# An antibody Fv against a Streptosporangiales thioredoxin

The binder covered a surface of Streptosporangiales thioredoxin made of the tryptophan-bearing active-site loop, an acidic loop nearby, and a largely hydrophobic patch of helix and loop. The structures were computed, and the binding outcomes are likewise predictions with no affinity measurements behind them.

Target: MSTAIATTDTFDELINGDLPVLVEFGAVWCGPCRMIEPVLEEMSVEYADRLRVAKIDVDEHPEIAMRYGALSVPTLILFKDGEQIRRTVGARPKRQLLKALEGGF

Starting Fv: VH: EVQLVESGGGLVQPGGSLRLSCAASGFTFDISIMHWVRQAPGKGLEWVAYIITKTGSTYYADSVKGRFTISADTSKNTAYLQMNSLRAEDTAVYYCARTEVDEDTSNLTIVYWGQGTLVTVSS VL: DIQMTQSPSSLSASVGDRVTITCRASQSIDNPLAWYQQKPGKAPKLLIYSDDELESGVPSRFSGSRSGTDFTLTISSLQPEDFATYYCQQSTIFTITFGQGTKVEIK

The two are predicted to dock like this:
């Protein structure tokens, strides 16, 4: 399962789906955002049965970024049943990211 | 070497229009974050607008929304500021500026500044 | 919107003095802060990025720090070339805000 691309039109359906969703708020100019992409892709495959992984571009979809307070990049937010349950800011090694998300999926 | 050269400043009457240009060199323009920042005489710095040249996304300070338009032409390595409905409070030195985009970039810190072009809005 | 309140607005100091300039954010921010130096008739020059990182070529007498909503620029031993106006800058992915500036003058 690969990382999905979220947009304003698809975001609400995505976060209200059957599985928890880890969303990366990023930008094309964001170097650290590119650094964590391999980790997110690994997670999207490894945890495909219990986690969905998505990205959203904050410059293309500023209204979504503002709604969830994602005012820096990268920001990762774990949603379950449409609600934010975990949040971390910045690019982190996989172990630290999994620690920040512990218990959410 | 990064260079930013502003032009197009001058004297204009209230309600008038003016177009500023920023000729850029020394970096890849199409993946750049370009700003305009202004400074009224004897006053502090005020951010005006920025454009992300790769996507064309733009952002504006509340004080200029609806009146100013930032744009870029990647084929000419040039950013522009179209200023309409000018007011006396728009009188300032206008700086072109750039956020450096490299593998570590995660914020909009301005690194490179032009020398500025003066815009005077007066009867 | 996040407001940056910079203090003091001006100060007088002697060569060799320790100088401290503060920017206060109106609310807690995750975004890093930058500091600029501007001399009369010149464009601003980046001094500090990411709260406390010195830009290339900036003397080590300059330092930055963060504590909560307070961000501090310190000049440990003021030199004649440091008489200038200093600005902080914060940014979200949507807006950029400068402090009002602090003019450092020779006593």
């Amino acid at each position: 399962m690969s990382t999905a691309i979220a947009t304003t039109d698809t975001f609400d359906e995505l976060i209200n789906g059957d599985l928890p969703v880890l969303v990366e708020f990023g930008a094309v100019w964001c170097g650290p955002c590119r650094m964590i992409e391999p980790v997110l892709e690994e997670m999207s495959v490894e945890y495909a049965d219990r986690l969905r992984v998505a990205k959203i571009d904050v410059d293309e979809h500023p209204e979504i970024a503002m709604r969830y307070g994602a005012l820096s990049v990268p920001t990762l937010i774990l949603f379950k049943d449409g609600e934010q349950i975990r949040r971390t800011v910045g690019a982190r090694p996989k172990r630290q990211l999994l620690k920040a998300l512990e218990g959410g999926f | 070497e990064v260079q930013l050269v502003e032009s197009g400043g001058g004297l204009v009457q209230p309600g008038g229009s003016l177009r500023l240009s920023c000729a850029a060199s020394g970096f890849t323009f199409d993946i750049s974050i370009m700003h305009w920042v202004r400074q009224a005489p004897g006053k502090g710095l005020e951010w005006v607008a920025y454009i992300i040249t790769k996507t064309g996304s733009t952002y504006y300070a509340d004080s200029v929304k609806g009146r100013f338009t930032i744009s870029a032409d990647t084929s000419k390595n040039t950013a522009y500021l179209q200023m309409n409905s000018l007011r006396a409070e728009d009188t300032a030195v206008y700086y072109c500026a750039r956020t450096e985009v490299d593998e570590d970039t995660s914020n909009l810190t301005i690194v490179y500044w032009g020398q500025g072009t003066l815009v005077t809005v007066s009867s | 919107d996040i407001q940056m309140t910079q203090s003091p607005s001006s100060l007088s100091a002697s060569v060799g003095d320790r100088v401290t300039i503060t920017c206060r954010a109106s609310q807690s921010i995750d975004n890093p802060l930058a500091w600029y130096q501007q001399k009369p008739g010149k464009a601003p020059k980046l001094l500090i990025y990411s709260d406390d990182e010195l830009e290339s070529g900036v003397p080590s007498r300059f330092s930055g720090s963060r504590s909560g909503t307070d961000f501090t620029l310190t000049i440990s031993s003021l030199q004649p070339e440091d008489f200038a106006t200093y600005y902080c800058q914060q940014s979200t992915i949507f807006t950029i805000t400068f402090g009002q500036g602090t003019k450092v003058e020779i006593k």

Numbering is sequential along each chain, and binder residues carry a VH or VL label. At the start, VH I33, I52, V101, T105 and L108 surrounded target W29, and VH Y59 hydrogen-bonded to target D59. VL I93 and F94 lay against the patch around target L71. Each variant was built on the best design so far, the incumbent, and compared with it.

## Around the target's tryptophan and acidic loop

Changing L to P at VH position 108, in CDR-H3, improved predicted binding, and the variant became the incumbent. Leucine had packed against target W29, whereas proline only grazed it. The contacts therefore did not explain the gain, though proline may have stiffened the loop in a useful shape.

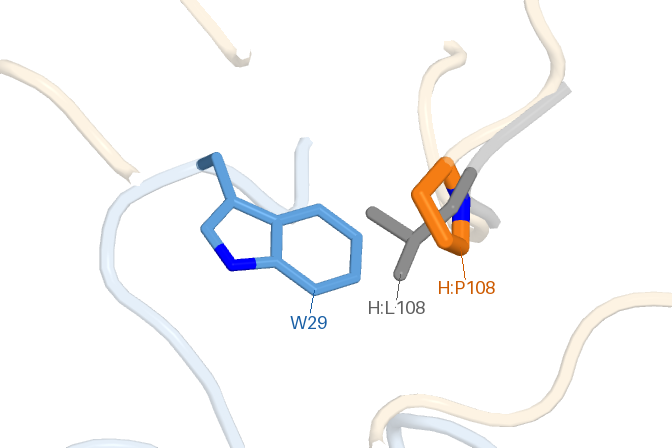
L to P at VH 108 beside target W29, with the old side chain gray, the new one orange and target residues blue. The close-ups each come from a single predicted structure, whose polar contacts are dashed; some don't hold up in repeat predictions, and the text doesn't count them.

With Y to E at VH position 59, in CDR-H2, the variant ranked far lower. Tyrosine had rested against target D59 and hydrogen-bonded to it, while glutamate left no reliable pose. Bringing one carboxylate toward another probably compounded the loss of the ring.

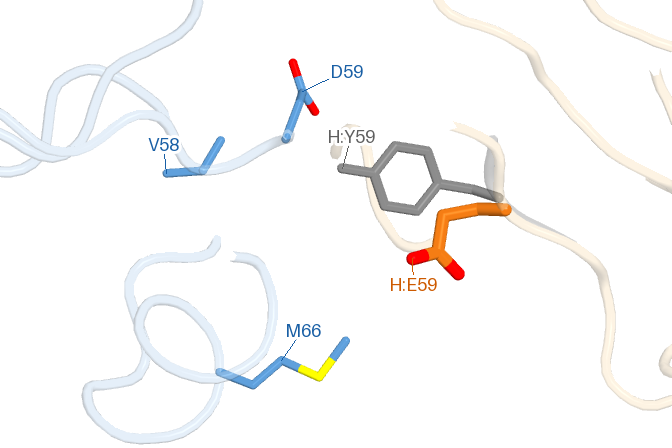
Y to E at VH 59, overlaid on the earlier pose, with target V58, D59 and M66.

Y to N at VH position 59 reduced predicted binding. Asparagine made no consistent contact with the target. Although neutral and able to hydrogen-bond, it seemed too short to replace tyrosine, which stayed.

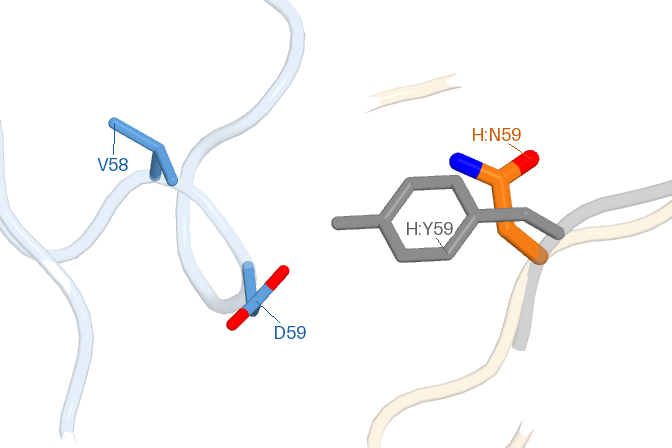
Y to N at VH 59, with target V58 and D59.

Pairing P to L at VH position 108 with I to V at VL position 93, in CDR-L3, gave a lower-ranking variant. Leucine packed on target W29 again. Valine kept isoleucine's contacts with target W29, V58, L71, S72 and V73, including the backbone hydrogen bond to L71. Undoing the proline could have accounted for the drop, so valine's own effect remained unclear.

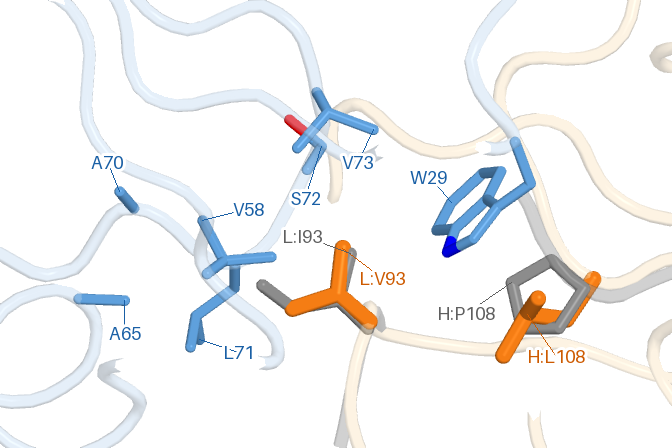
I to V at VL 93 and P to L at VH 108, with target residues including W29, V58 and L71.

## CDR-H3 along the active-site loop

Predicted binding fell sharply with E to Y at VH position 103. Glutamate had formed a salt bridge with target R34, in the helix following the active-site loop. With uncharged tyrosine there, the complex could not be modelled confidently.

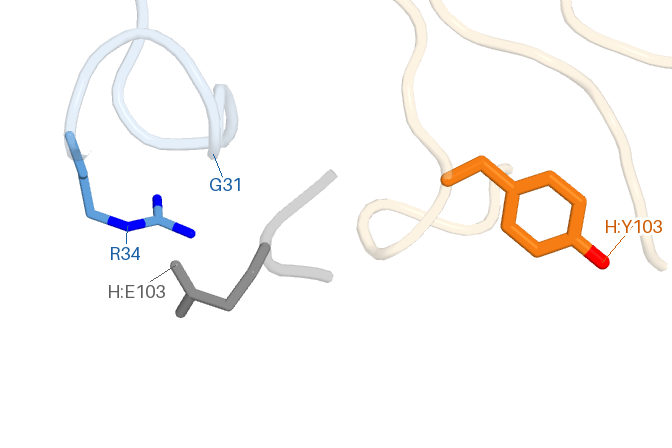
E to Y at VH 103, overlaid on the earlier pose, with target G31 and R34.

E to A at VH position 103 also ranked far lower. The acid that had paired with target R34 was gone, and the pose was again uncertain. That a small residue fared as poorly as a large one pointed to lost charge more than crowding.

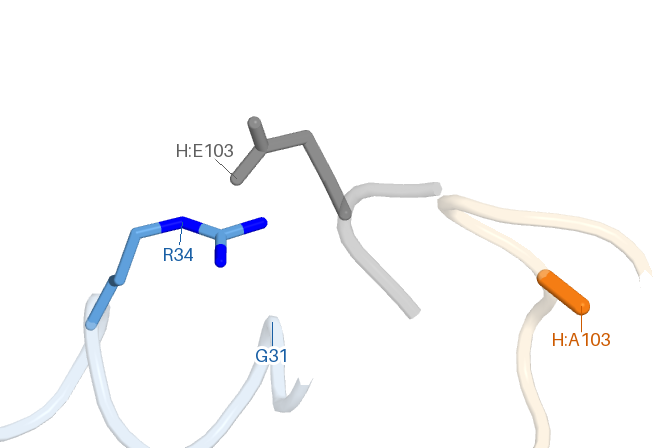
E to A at VH 103, overlaid on the earlier pose, with target G31 and R34.

Changing P to D at VH position 108 greatly reduced predicted binding. Proline's light touch on target W29 gave way to a model with no dependable placement. Aspartate may have both loosened the loop and put an unwelcome charge near the indole ring.

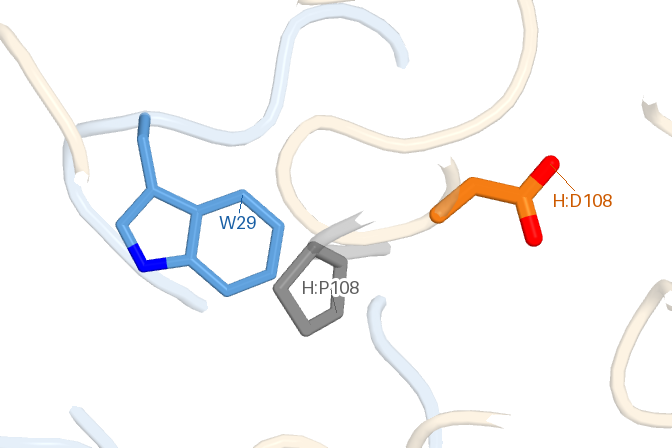
P to D at VH 108, overlaid on the earlier pose, with target W29.

A variant combining P to N at VH position 108 with D to E at VL position 30, in CDR-L1, ranked far lower. The proline had brushed target W29 and the aspartate had packed on target V89, but their replacements yielded no trustworthy pose. The result fitted a dislike of polar residues at VH 108, although the two changes could not be separated.

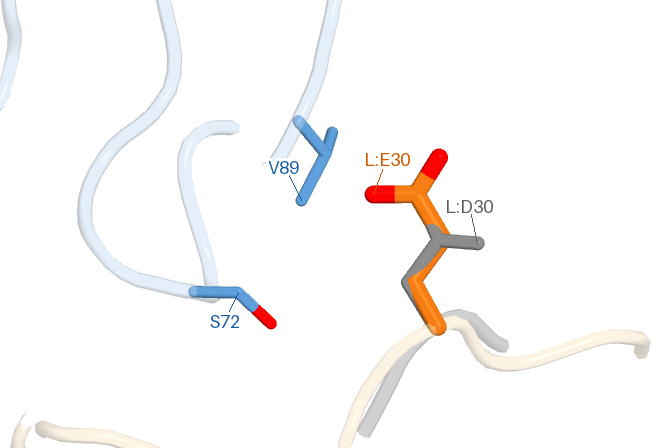
D to E at VL 30, overlaid on the earlier pose, with target S72 and V89.

N to T at VH position 107 left predicted binding essentially unchanged. Both small polar residues skimmed target W29, and threonine also grazed target S72, while VH S106 lost its packing on target P32. These shifts may have offset each other, and the incumbent stood.

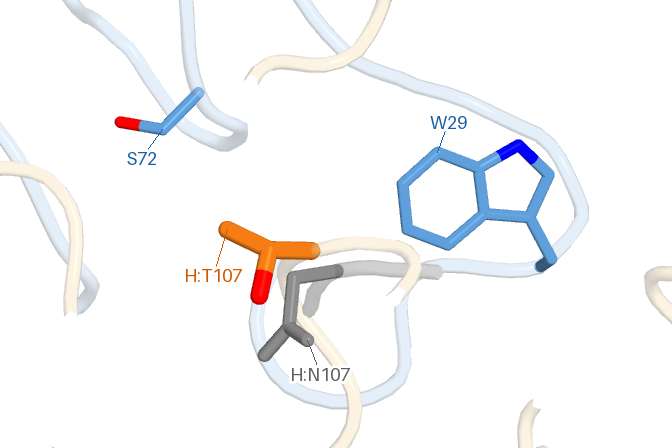
N to T at VH 107, with target W29 and S72.

## The acidic loop and the CDR-L3 region

S to H at VH position 57, in CDR-H2, ranked higher and was carried forward. Serine had hydrogen-bonded to the backbone of target D59. Histidine kept that bond, packed against target D59 and E60, and added a hydrogen bond to E60. A longer side chain able to donate hydrogen bonds appeared well suited to this acidic edge.

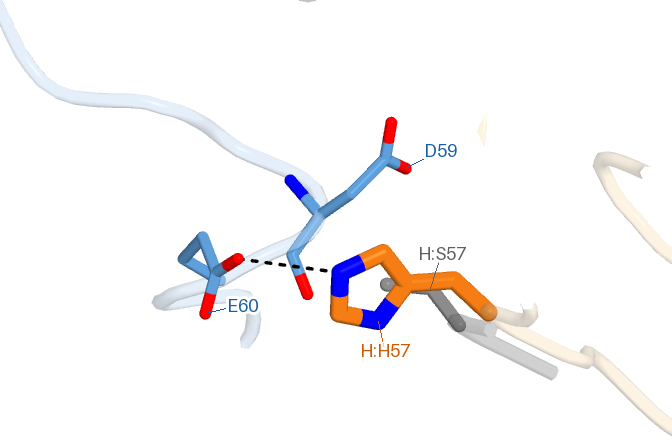
S to H at VH 57, with target D59 and E60.

Predicted binding was much reduced by I to N at VL position 93. Isoleucine had nestled among target W29, V58, L71, S72 and V73, with its backbone bonded to L71. Asparagine gave no credible pose, presumably because a polar amide was costly to bury in so greasy a pocket.

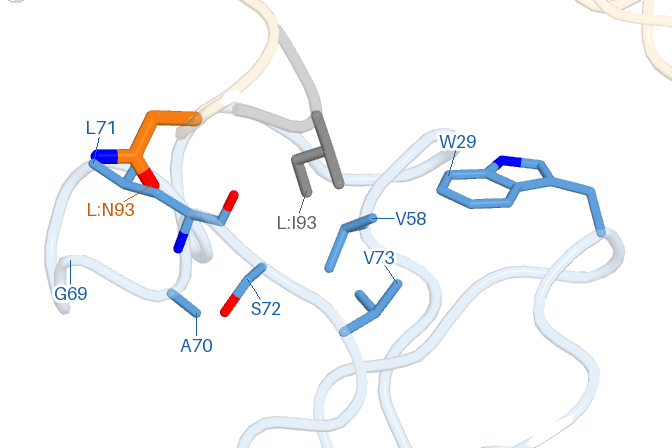
I to N at VL 93, overlaid on the earlier pose, with target residues including W29, V58, L71 and V73.

Together, V to D at VH position 111, in CDR-H3, and S to A at VL position 91, in CDR-L3, improved predicted binding, and both entered the incumbent. Neither position held a steady contact with the target before or after, but VH K54 now packed on target V28. The effect was probably indirect and could not be assigned to either change.

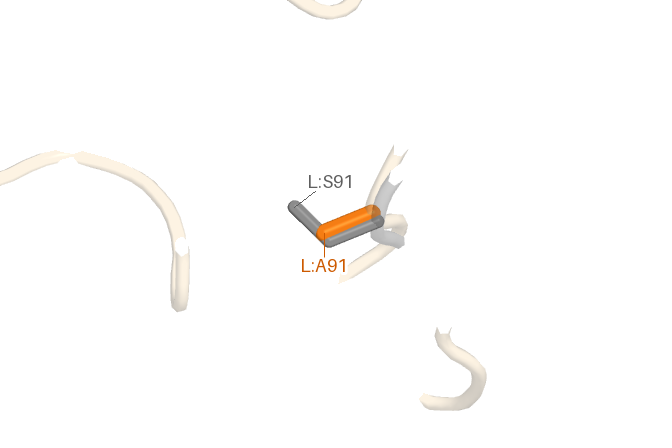
S to A at VL 91, with no target residue near enough to draw.

## The active-site rim and the hydrophobic pocket

The combination of E to Y at VH position 103 and S to P at VH position 106 ranked far lower. In this incumbent's model, the glutamate only skirted target G31, P32 and R34, and tyrosine brushed just G31 and P32. Proline gave up serine's packing on target P32 for faint contact with W29, S72 and V73.

VH N107 gained hydrogen bonds to target S72 and the V73 backbone. However, VH T105 lost its packing on target W29 and its backbone bond to G31, and VH K54 left target V28. The loop seemed to have shifted unfavorably, but since the tyrosine had already done badly alone, proline's share was uncertain.

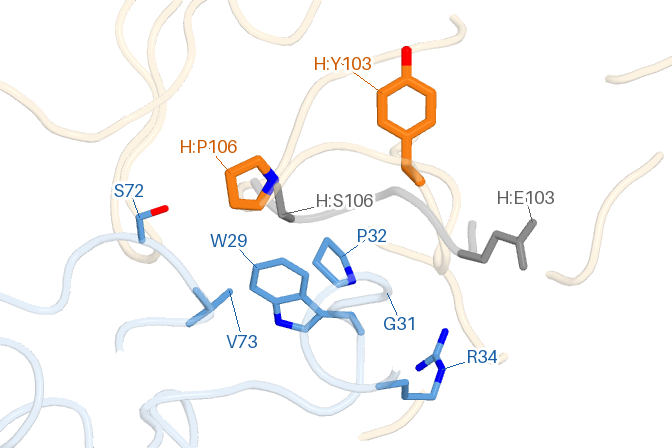
S to P at VH 106 and E to Y at VH 103, with target W29, G31, P32, R34, S72 and V73.

S to T at VH position 106 reduced predicted binding. Both residues packed against target P32, so the contacts offered no explanation. Threonine's branched side chain may have fitted the loop less comfortably.

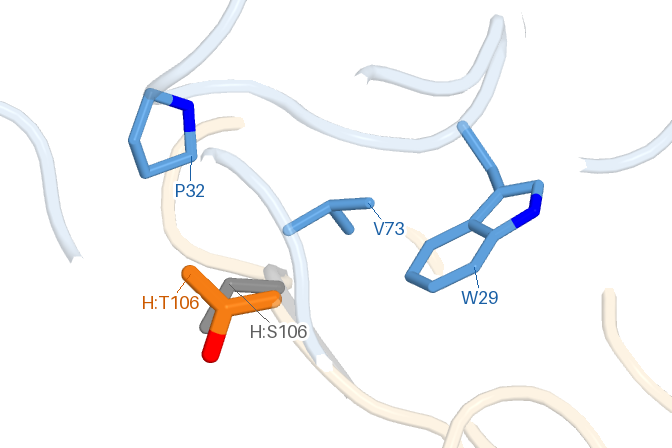
S to T at VH 106, with target W29, P32 and V73.

With I to F at VL position 93, the ranking dropped steeply. Phenylalanine retained packing on target W29, V58 and L71 and the backbone bond to L71, but exchanged contact with V73 for A65. The pocket apparently needed the right shape as well as a nonpolar occupant.

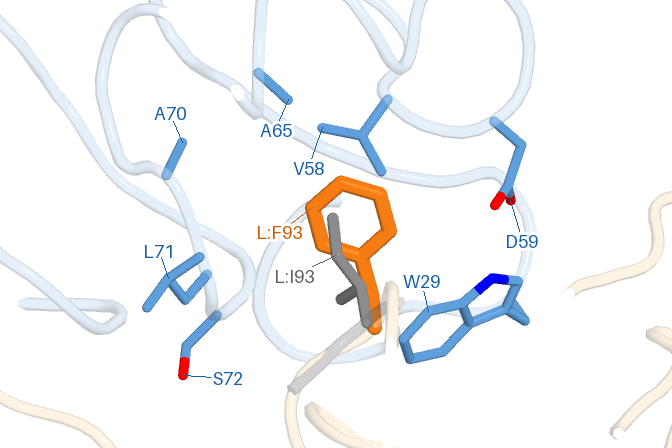
I to F at VL 93, with target residues including W29, V58, A65 and L71.

D to T at VH position 102, in CDR-H3, improved predicted binding and produced a new incumbent. Old and new side chains alike made only marginal contact with target W29 and G31. Removing a charge or adjusting the loop may have helped, but the contacts did not show how.

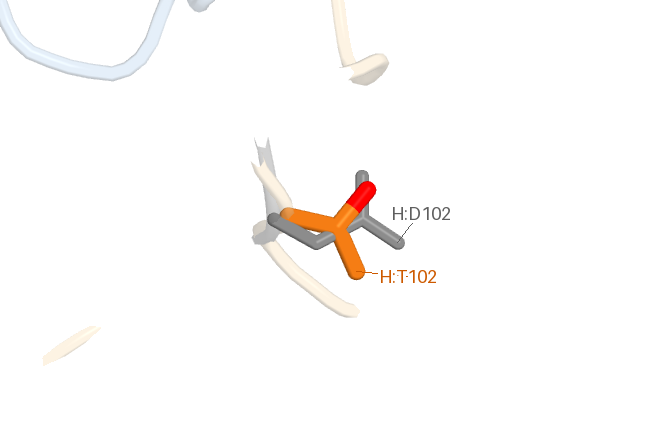
D to T at VH 102, with no target residue near enough to draw.

The variant with N to H at VH position 107 ranked lower. Asparagine had just brushed target W29, whereas histidine packed on target S72. The firmer contact brought no benefit, perhaps because this position suited smaller residues.

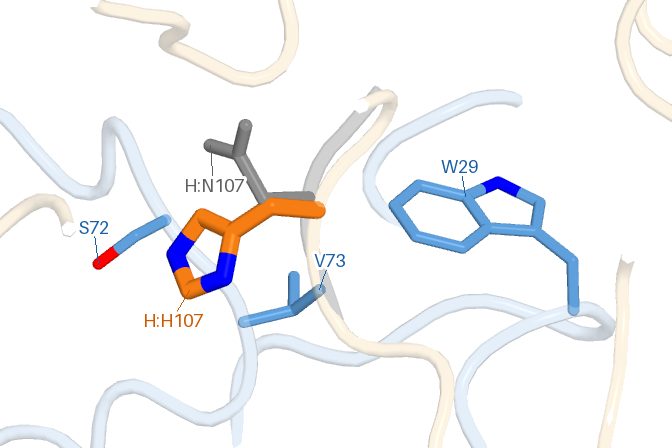
N to H at VH 107, with target W29, S72 and V73.

Combining V to I at VH position 101 with N to H at VH position 107 also reduced predicted binding. Isoleucine packed on target W29 as valine had, and histidine again moved from asparagine's light W29 contact to S72. VH I33 lost its packing on target W29, and VH I52 its packing on target D59. The extra bulk may have displaced these neighbors, though histidine alone had already ranked lower.

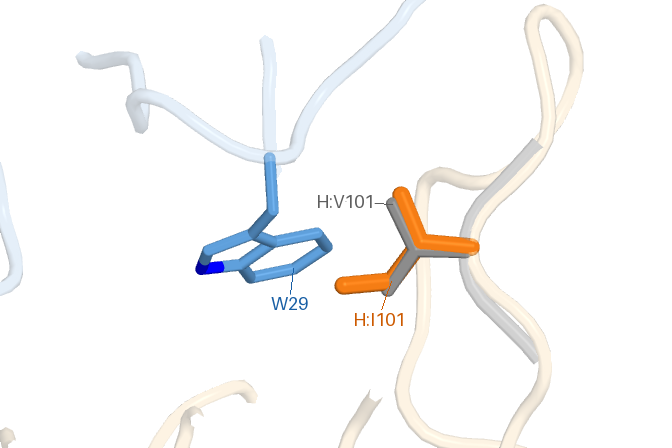
V to I at VH 101, with target W29.

## The interface as a whole

The best design carried H57, T102, P108 and D111 in VH and A91 in VL. It ranked far higher than the start, and its interface was predicted with confidence.

Final Fv: VH: EVQLVESGGGLVQPGGSLRLSCAASGFTFDISIMHWVRQAPGKGLEWVAYIITKTGHTYYADSVKGRFTISADTSKNTAYLQMNSLRAEDTAVYYCARTEVTEDTSNPTIDYWGQGTLVTVSS VL: DIQMTQSPSSLSASVGDRVTITCRASQSIDNPLAWYQQKPGKAPKLLIYSDDELESGVPSRFSGSRSGTDFTLTISSLQPEDFATYYCQQATIFTITFGQGTKVEIK

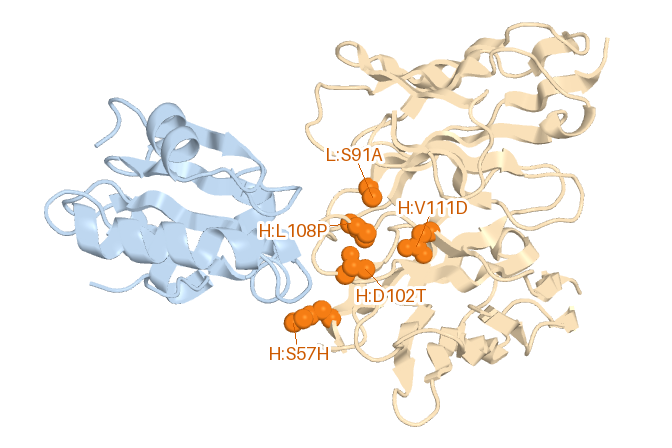
The final complex, with the target pale blue, the binder pale orange and side chains that differ from the start as orange spheres.

The predictions favored nonpolar packing around target W29, supplied by VH I33, I52 and V101 and VL I93, with VH T105 bonded to the backbone of target G31. The patch around target L71 suited a branched aliphatic residue at VL 93, with VL F94 alongside on target P62, A65 and M66. Target D59 and E60 favored hydrogen-bonding rings, tyrosine at VH 59 and histidine at VH 57, while target R34 called for an acid at VH 103.

Within CDR-H3, the models preferred proline at VH 108, threonine at VH 102, serine at VH 106 and a small polar residue at VH 107. They argued against a polar or aromatic residue at VL 93, an acid at VH 59 or 108, removal of the charge at VH 103, and added bulk at VH 106 or 107.